# Nanobody design against the CutA1 divalent ion tolerance protein

Target sequence, CutA1: MSVVVVFITAPKGKGEEIAGKIIESRLAACANVISGVKSVYWWKGKVERDEEDLIVLKTVEERLDELIEFVKRVHPYEVPEVIAVKVVKGLQEYLVWVENEVREA

Starting nanobody, numbered sequentially along the chain: QVQLQESGGGLVQAGGSLRLSCAASGNILRLRPMGWYRQAPGKEREFVAAIYGYSVTVYADSVKGRFTISRDNAKNTVYLQMNSLKPEDTAVYYCASGAGKYWGQGTQVTVSS

Here is the predicted structure of the unmutated complex.
């Protein structure tokens, strides 16, 4: 079971609410919420700029499909950013804790 | 291997109530999401309700306030309490798990006017 970090952008001021729902669903062990994130992106041939919240989750790869499904159902964007990267190394006790909090058996 | 078996369907008058059960066998984990979908003749299967973890629930707008999903992990069973039933709730109801990876065979619910 591989620990992953998942990044989700959210509307300004909504990050903590969305993160709380994810944690309560047991789809992730930990969430960090960063406000004041400056987003720069392509939209209809132009570069756009916005302020958003960023949610950083720690979970396991096995949970990703269920997490993505849940986020699609509760997130205010129709196509939310939900992307994951694998953790290559970390403090072992922390990684074990993440696995245990989202592992069912 | 996961097997899901729905029960509790039947014929009921409009305004009535019905409780569906979904018994899971095999290696269903306590925190795995469970849900209900339905399919009326000639229509696509549509989402009804889901439960994530122990108590986080999501409902389709068409059933909010009338349907309640719950789970009993000791019995490895998920329930759908359907109140204030309408003819448009007539469908085959399917239990599903794992973001739609596992499906039951379905149980018919028919609501007469």
């Amino acid at each position: 079971m591989s620990v992953v970090v998942v990044f989700i952008t959210a509307p300004k001021g909504k990050g903590e609410e969305i993160a709380g729902k994810i944690i309560e669903s047991r789809l992730a062990a930990c969430a960090n919420v960063i406000s004041g994130v400056k987003s720069v992106y392509w939209w209809k041939g132009k570069v756009e700029r916005d302020e958003e919240d960023l949610i950083v989750l720690k979970t396991v790869e096995e949970r990703l499909d269920e997490l993505i499904e849940f986020v699609k159902r509760v997130h205010p964007y129709e196509v939310p950013e939900v992307i994951a990267v694998k953790v290559v190394k970390g403090l072992q006790e922390y990684l074990v804790w993440v696995e245990n909090e989202v592992r069912e058996a | 291997q996961v097997q899901l078996q729905e029960s509790g369907g039947g014929l009921v008058q409009a305004g009535g109530s019905l409780r569906l059960s979904c018994a899971a066998s095999g290696n269903i984990l306590r925190l795995r999401p469970m849900g209900w979908y339905r399919q009326a003749p000639g229509k696509e299967r549509e989402f009804v309700a889901a439960i994530y973890g122990y108590s986080v629930t999501v409902y389709a707008d068409s059933v909010k306030g009338r349907f309640t999903i719950s789970r009993d992990n000791a019995k490895n069973t998920v329930y759908l309490q359907m109140n204030s039933l309408k003819p448009e709730d007539t469908a085959v109801y399917y239990c599903a798990s794992g973001a739609g990876k596992y499906w039951g065979q379905g149980t018919q619910v028919t609501v007469s006017s």

All structures and binding effects described here were computed, and would have to be confirmed by experiment.

## 1. R30S, L31Y and Y52T

With R30S and L31Y in CDR1 and Y52T in CDR2, predicted binding was much weaker, and the starting design remained the parent sequence. No reliable pose emerged. The binder's Tyr52 had rested against target Ser25, Leu27 and Phe70 and hydrogen-bonded to Glu69 and Arg73. Threonine probably could not span that surface, although the CDR1 edits, both beside target Glu104, may have contributed.

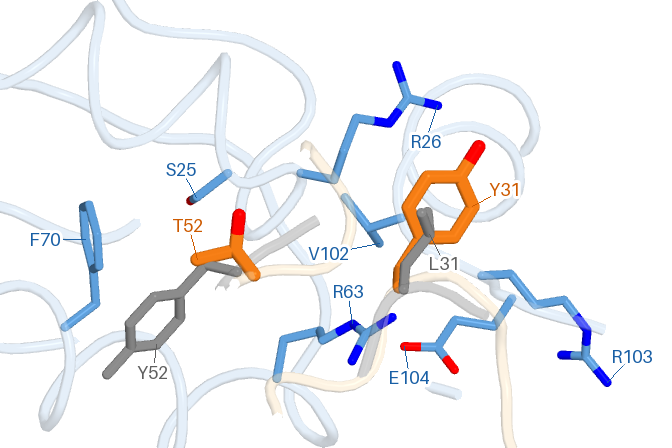
Y52T and L31Y laid onto the parent pose near target Ser25, Arg26, Phe70 and Glu104, with old side chains gray, new ones orange and target residues blue. These views use one predicted model apiece and draw its polar contacts as dashes; only those that persist from model to model count as bonds in the text.

## 2. I28D, R30G and G100S

Predicted binding was stronger with I28D and R30G in CDR1 and G100S in CDR3, and all three were carried forward. Position 28 had no stable contact before or after, and Ser100 only grazed target Glu69. Position 30 lost its backbone hydrogen bond to target Glu104, while the binder's Leu31 gained a backbone-to-backbone bond with that residue. A flexible glycine may have let the loop settle, but no edit was tested alone.

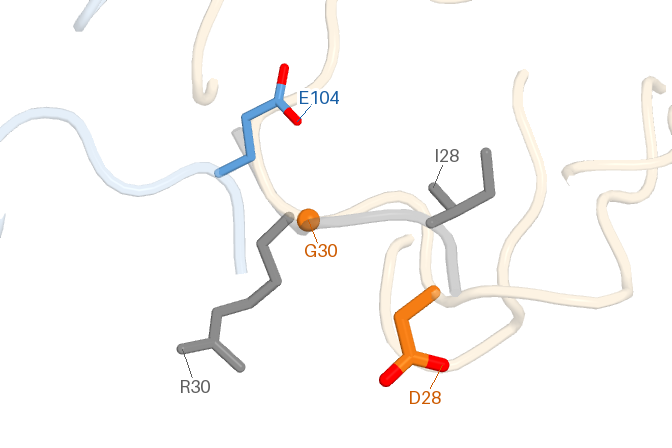
R30G and I28D, shown with target Glu104.

## 3. G53N and G98H

The edits G53N in CDR2 and G98H in CDR3 made predicted binding much weaker and were discarded. The binder's Gly53 had formed a backbone-to-backbone hydrogen bond with target Ser25, and Gly98 had brushed target Glu66. The candidate could not be placed reliably, perhaps because a new side chain at either site obstructed a close approach.

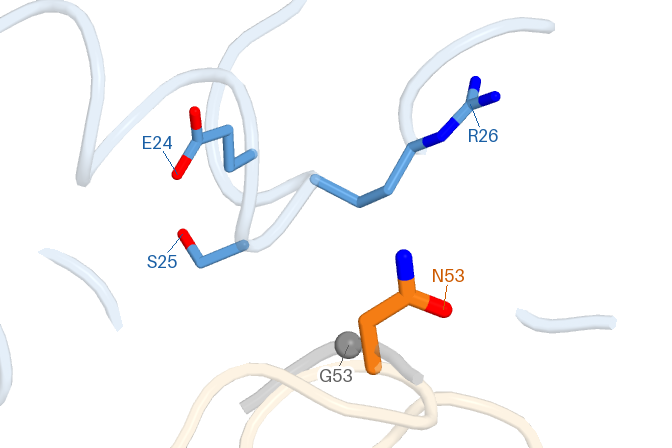
G53N beside target Glu24, Ser25 and Arg26.

## 4. L31T and Y52N

Combining L31T with Y52N gave much weaker predicted binding, so the parent sequence stood. The binder's Leu31 had lain against target Arg26 and Glu104, with its backbone bonded to Arg63 and Glu104. Both replacements were small and polar, and the lack of a dependable pose may have reflected lost packing there or between Tyr52 and target Phe70.

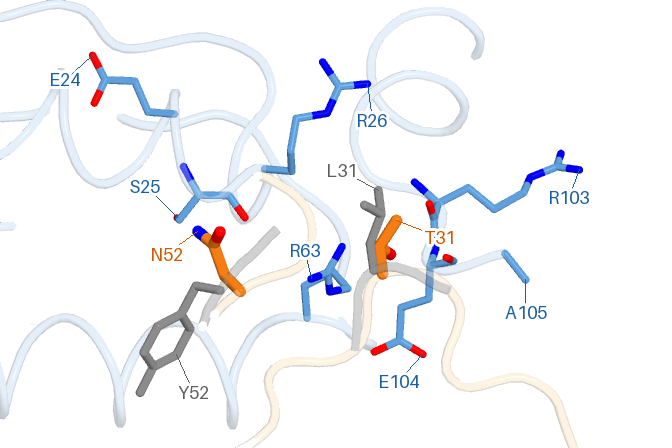
Y52N and L31T superimposed on the parent pose, with target Ser25, Arg26, Arg63 and Glu104.

## 5. G53A and S100D

For G53A with S100D, predicted binding was far weaker, and neither edit was kept. The binding position became uncertain. Even alanine's methyl group might have disturbed the backbone bond from binder position 53 to target Ser25. Alternatively, aspartate at position 100 could have been repelled by target Glu69, which the serine had lightly touched.

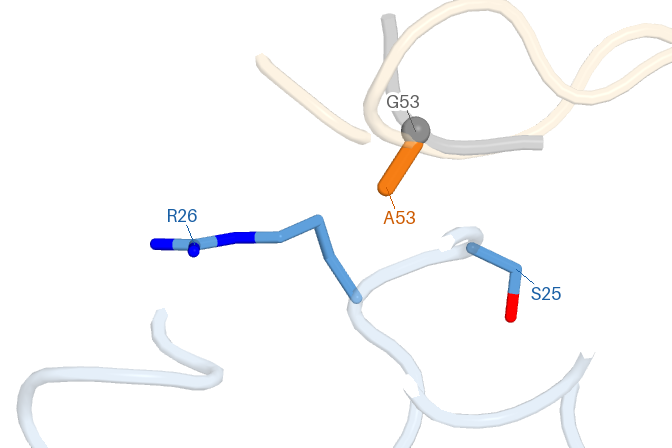
G53A overlaid on the parent pose beside target Ser25 and Arg26.

## 6. R32H and Y52R

The candidate carrying R32H in CDR1 and Y52R had much weaker predicted binding and was set aside. It adopted no clear pose. In the parent sequence, Arg32 lay against target Glu104 and formed a salt bridge with it, which a shorter, mostly neutral histidine would be unlikely to preserve. Arginine at position 52 also removed the aromatic ring and could have brought positive charge near target Arg73.

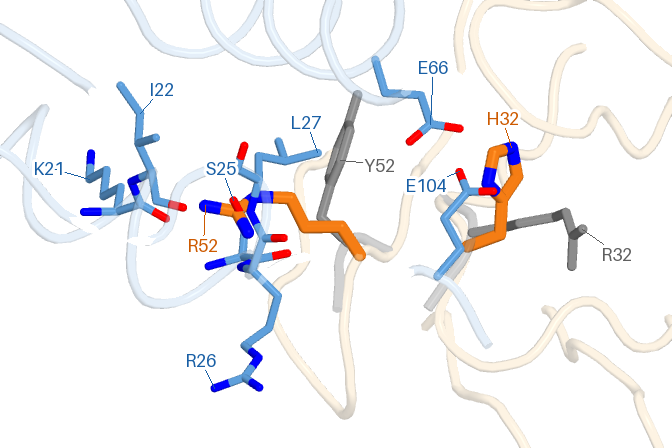
Y52R and R32H placed on the parent pose, with target Ser25, Leu27, Glu66 and Glu104.

## 7. Y52N, V56M and A99H

Predicted binding became far weaker when Y52N and V56M in CDR2 accompanied A99H in CDR3, and the parent sequence was retained. The binder's Val56 had fitted against target Glu24, Ser25 and Phe70, and Ala99 against Asp65, Glu66 and Glu69. Larger residues may have crowded these sites, but without a trustworthy pose their effect could not be separated from the loss of Tyr52.

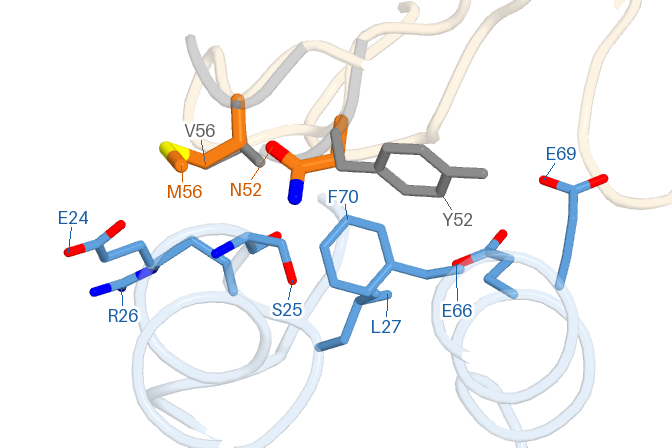
Y52N and V56M laid onto the parent pose near target Glu24, Ser25, Glu69 and Phe70.

## 8. L31Y and P33A

Together, the CDR1 edits L31Y and P33A gave stronger predicted binding, and this candidate became the parent sequence. The binder's Tyr31 kept leucine's contact with target Arg26 and its backbone bonds to Arg63 and Glu104, though it no longer packed against Glu104. Tyr52 lost contact with target Leu27.

Ala33 lay against target Glu66, as proline had, and added a backbone hydrogen bond to it. Unlike proline, alanine has an amide hydrogen to donate, a plausible though unisolated source of the gain. The result also suggested that L31Y alone had not caused the first candidate's setback.

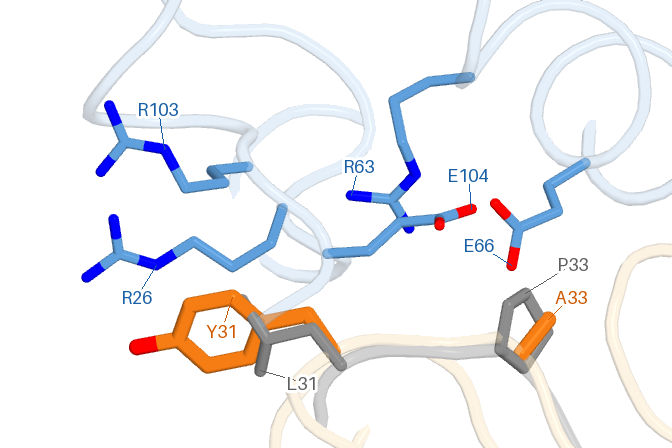
L31Y and P33A with target Arg26, Arg63, Glu66 and Glu104.

## 9. G30A and Y31R

G30A and Y31R led to much weaker predicted binding and were not adopted. The binder's Arg31 added hydrogen bonds to the backbone of target Glu101 and Arg103, but placed its positive charge close to target Arg26. Ala30 only skimmed target Glu104, and the binder's Arg32 stopped packing against that residue. Charge repulsion, or the loss of glycine's flexibility, may have outweighed the new bonds.

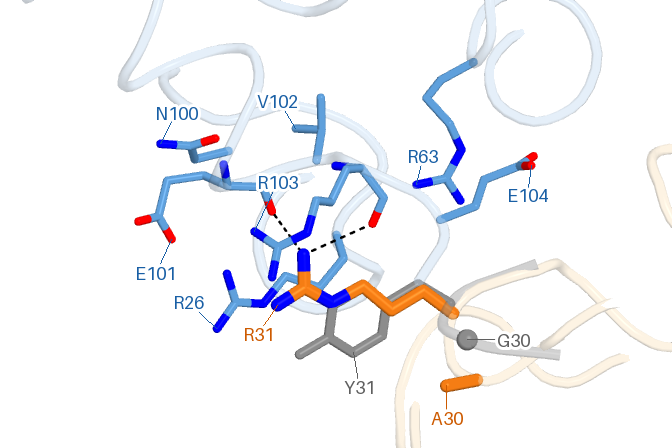
Y31R and G30A with target Arg26, Glu101, Arg103 and Glu104.

## 10. R32K and G53E

With R32K and G53E, predicted binding was again far weaker, leaving the parent sequence unchanged. No convincing pose was found. Lysine preserved the charge that had paired binder position 32 with target Glu104, though not arginine's flat, branched tip. Glutamate was the more drastic replacement, adding bulk and charge where the binder's Gly53 had met the backbone of target Ser25.

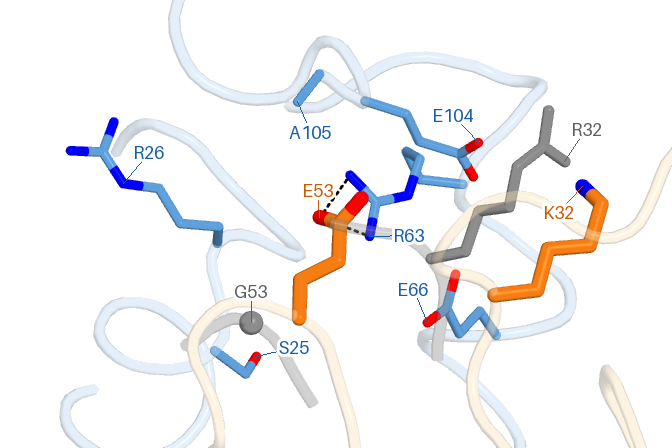
G53E and R32K with target Ser25, Arg26, Glu66 and Glu104.

## 11. Y54W and K101E

Much weaker predicted binding followed Y54W in CDR2 and K101E in CDR3, and both were dropped. Neither tyrosine nor tryptophan at position 54 held a stable contact, and position 101 lost only a glancing one with target Asp65. The contacts explained little, although reversing a positive charge near this acidic stretch of the target may have been unfavorable.

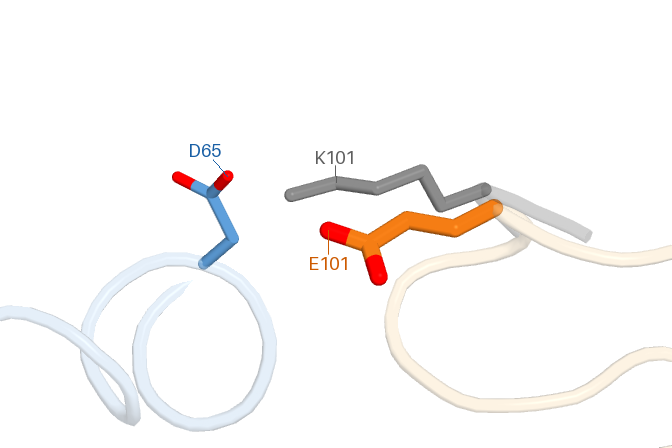
K101E, shown with target Asp65.

## 12. Y31Q and Y54Q

Introducing Y31Q and Y54Q made predicted binding stronger, and both entered the parent sequence. The binder's Gln31 kept the backbone bonds to target Arg63 and Glu104 and packed against Arg26 and Glu104. It also hydrogen-bonded to Arg26 and to the backbone of Glu101 and Arg103.

Glutamine thus reached the same backbone as arginine had, while its neutral amide could accept a hydrogen bond from target Arg26 without repelling it. Position 54 still lacked a stable contact, making Gln31 the likelier, though unproven, contributor.

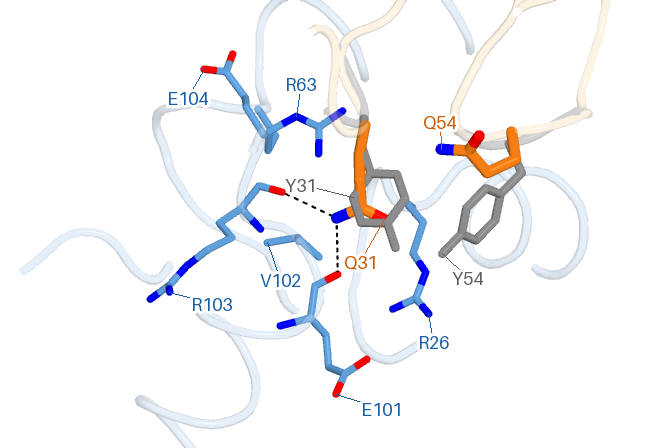
Y31Q and Y54Q with target Arg26, Glu101, Arg103 and Glu104.

## 13. G30L and S100F

The pair G30L and S100F left predicted binding much weaker and was rejected. The binder's Phe100 settled against target Glu69, but Leu30 lost glycine's faint contacts with Glu104 and Ala105. Neighboring Gln31 no longer packed against target Arg26 and lost its bonds to the backbone of Glu101 and Glu104. Either bulky residue could have shifted CDR1.

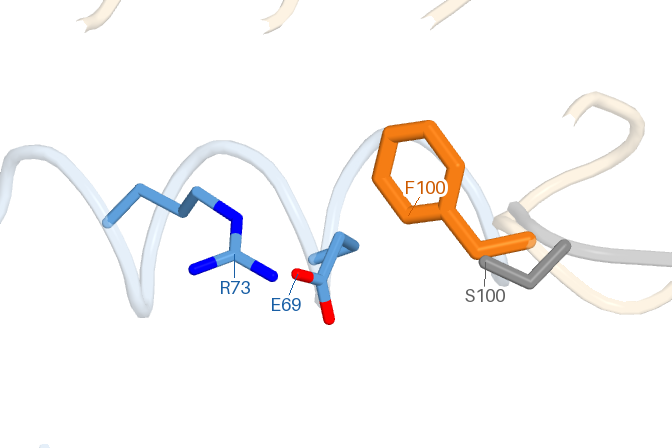
S100F beside target Glu69 and Arg73.

## 14. R32L and Y52R

Predicted binding was far weaker for R32L with Y52R, so the parent sequence was kept. Leucine could not reproduce the salt bridge from the binder's Arg32 to target Glu104, and arginine probably suited the site by target Phe70 and Arg73 poorly. Like every other candidate lacking Tyr52, this one had no well-defined pose.

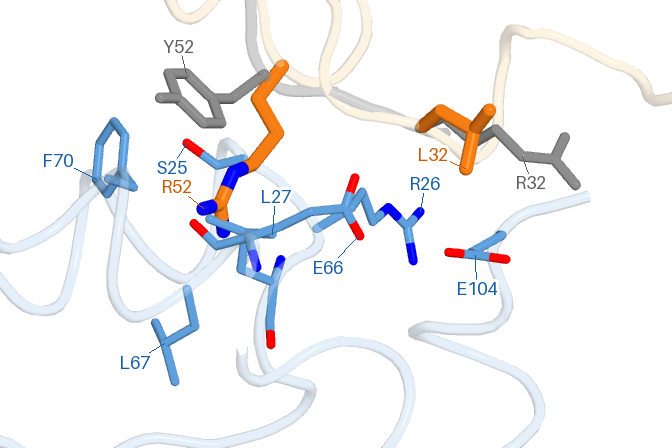
Y52R and R32L superimposed on the parent pose, with target Ser25, Leu27, Phe70 and Glu104.

## 15. G30S and Q31L

After G30S and Q31L, predicted binding was much weaker, and neither edit was retained. The binder's Ser30 made only marginal contact with target Glu104. Leu31 still packed against Glu104 and kept its backbone bond to Arg63, but lost Arg26 and the bonds to the backbone of Glu101, Arg103 and Glu104. This was consistent with a preference for a polar tip at position 31, although serine may also have altered the loop.

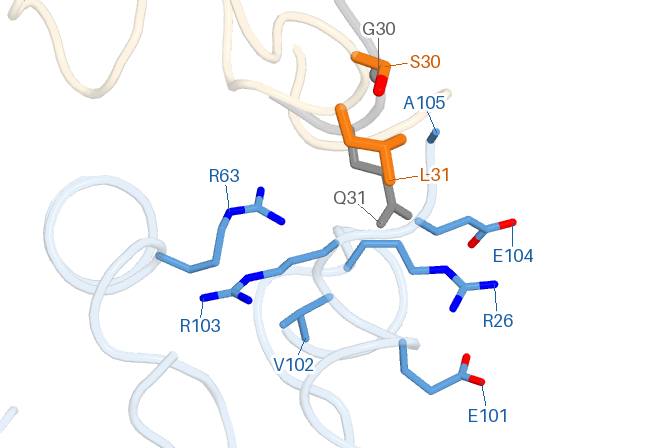
Q31L and G30S with target Arg26, Arg63, Glu101, Arg103 and Glu104.

## 16. D28I and G30R

Restoring two starting residues through D28I and G30R gave much weaker predicted binding, and the parent sequence stood. Position 28 lost its slight contact with target Ala105, which Arg30 only brushed. Although unedited, the binder's Gln31 lost its bonds to the backbone of target Glu101, Arg103 and Glu104. Asp28, Gly30 or both therefore seemed to act indirectly, by positioning CDR1.

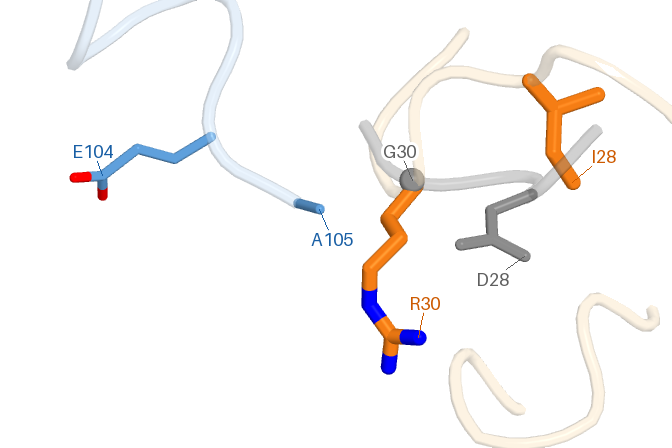
G30R and D28I with target Glu104 and Ala105.

## What the predictions favored

Candidate 12 was the best design, differing from the start by I28D, R30G, L31Q, P33A, Y54Q and G100S. Its predicted binding was much stronger than that of the starting design, and its interface was modelled with confidence.

Final sequence: QVQLQESGGGLVQAGGSLRLSCAASGNDLGQRAMGWYRQAPGKEREFVAAIYGQSVTVYADSVKGRFTISRDNAKNTVYLQMNSLKPEDTAVYYCASGASKYWGQGTQVTVSS

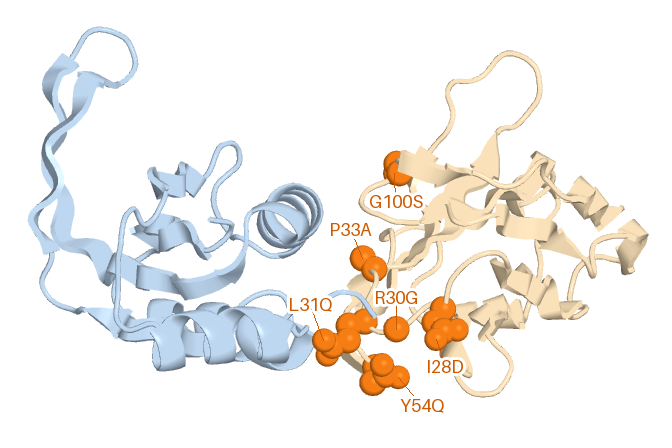
The final complex, with the target pale blue, the binder pale orange and side chains that differ from the start as orange spheres.

In CDR1, the predictions favored a neutral, polar glutamine at position 31, bonded to target Arg26 and the backbone of the C-terminal loop. They also favored Arg32 paired with target Glu104, and Ala33 offering a backbone hydrogen bond to target Glu66. Asp28 and Gly30 appeared to support this arrangement while making little contact themselves.

Against the target's helices, the favored binder kept aromatic Tyr52, lying on Ser25 and Phe70 and bonded to Glu69 and Arg73, and Gly53, close against the Ser25 backbone. Compact Val56 and Val58 covered target Phe70, framework Tyr37 and Phe47 engaged target Arg73, and small Ala99 fitted against target Asp65, Glu66 and Glu69.

Because edits always came in combinations, individual preferences remained inferences. With that caveat, the predictions argued against replacing the binder's Tyr52 or Arg32, adding side chains at Gly30 or Gly53, placing positive charge beside target Arg26, or bringing negative charge from CDR3 toward target Asp65 and Glu69.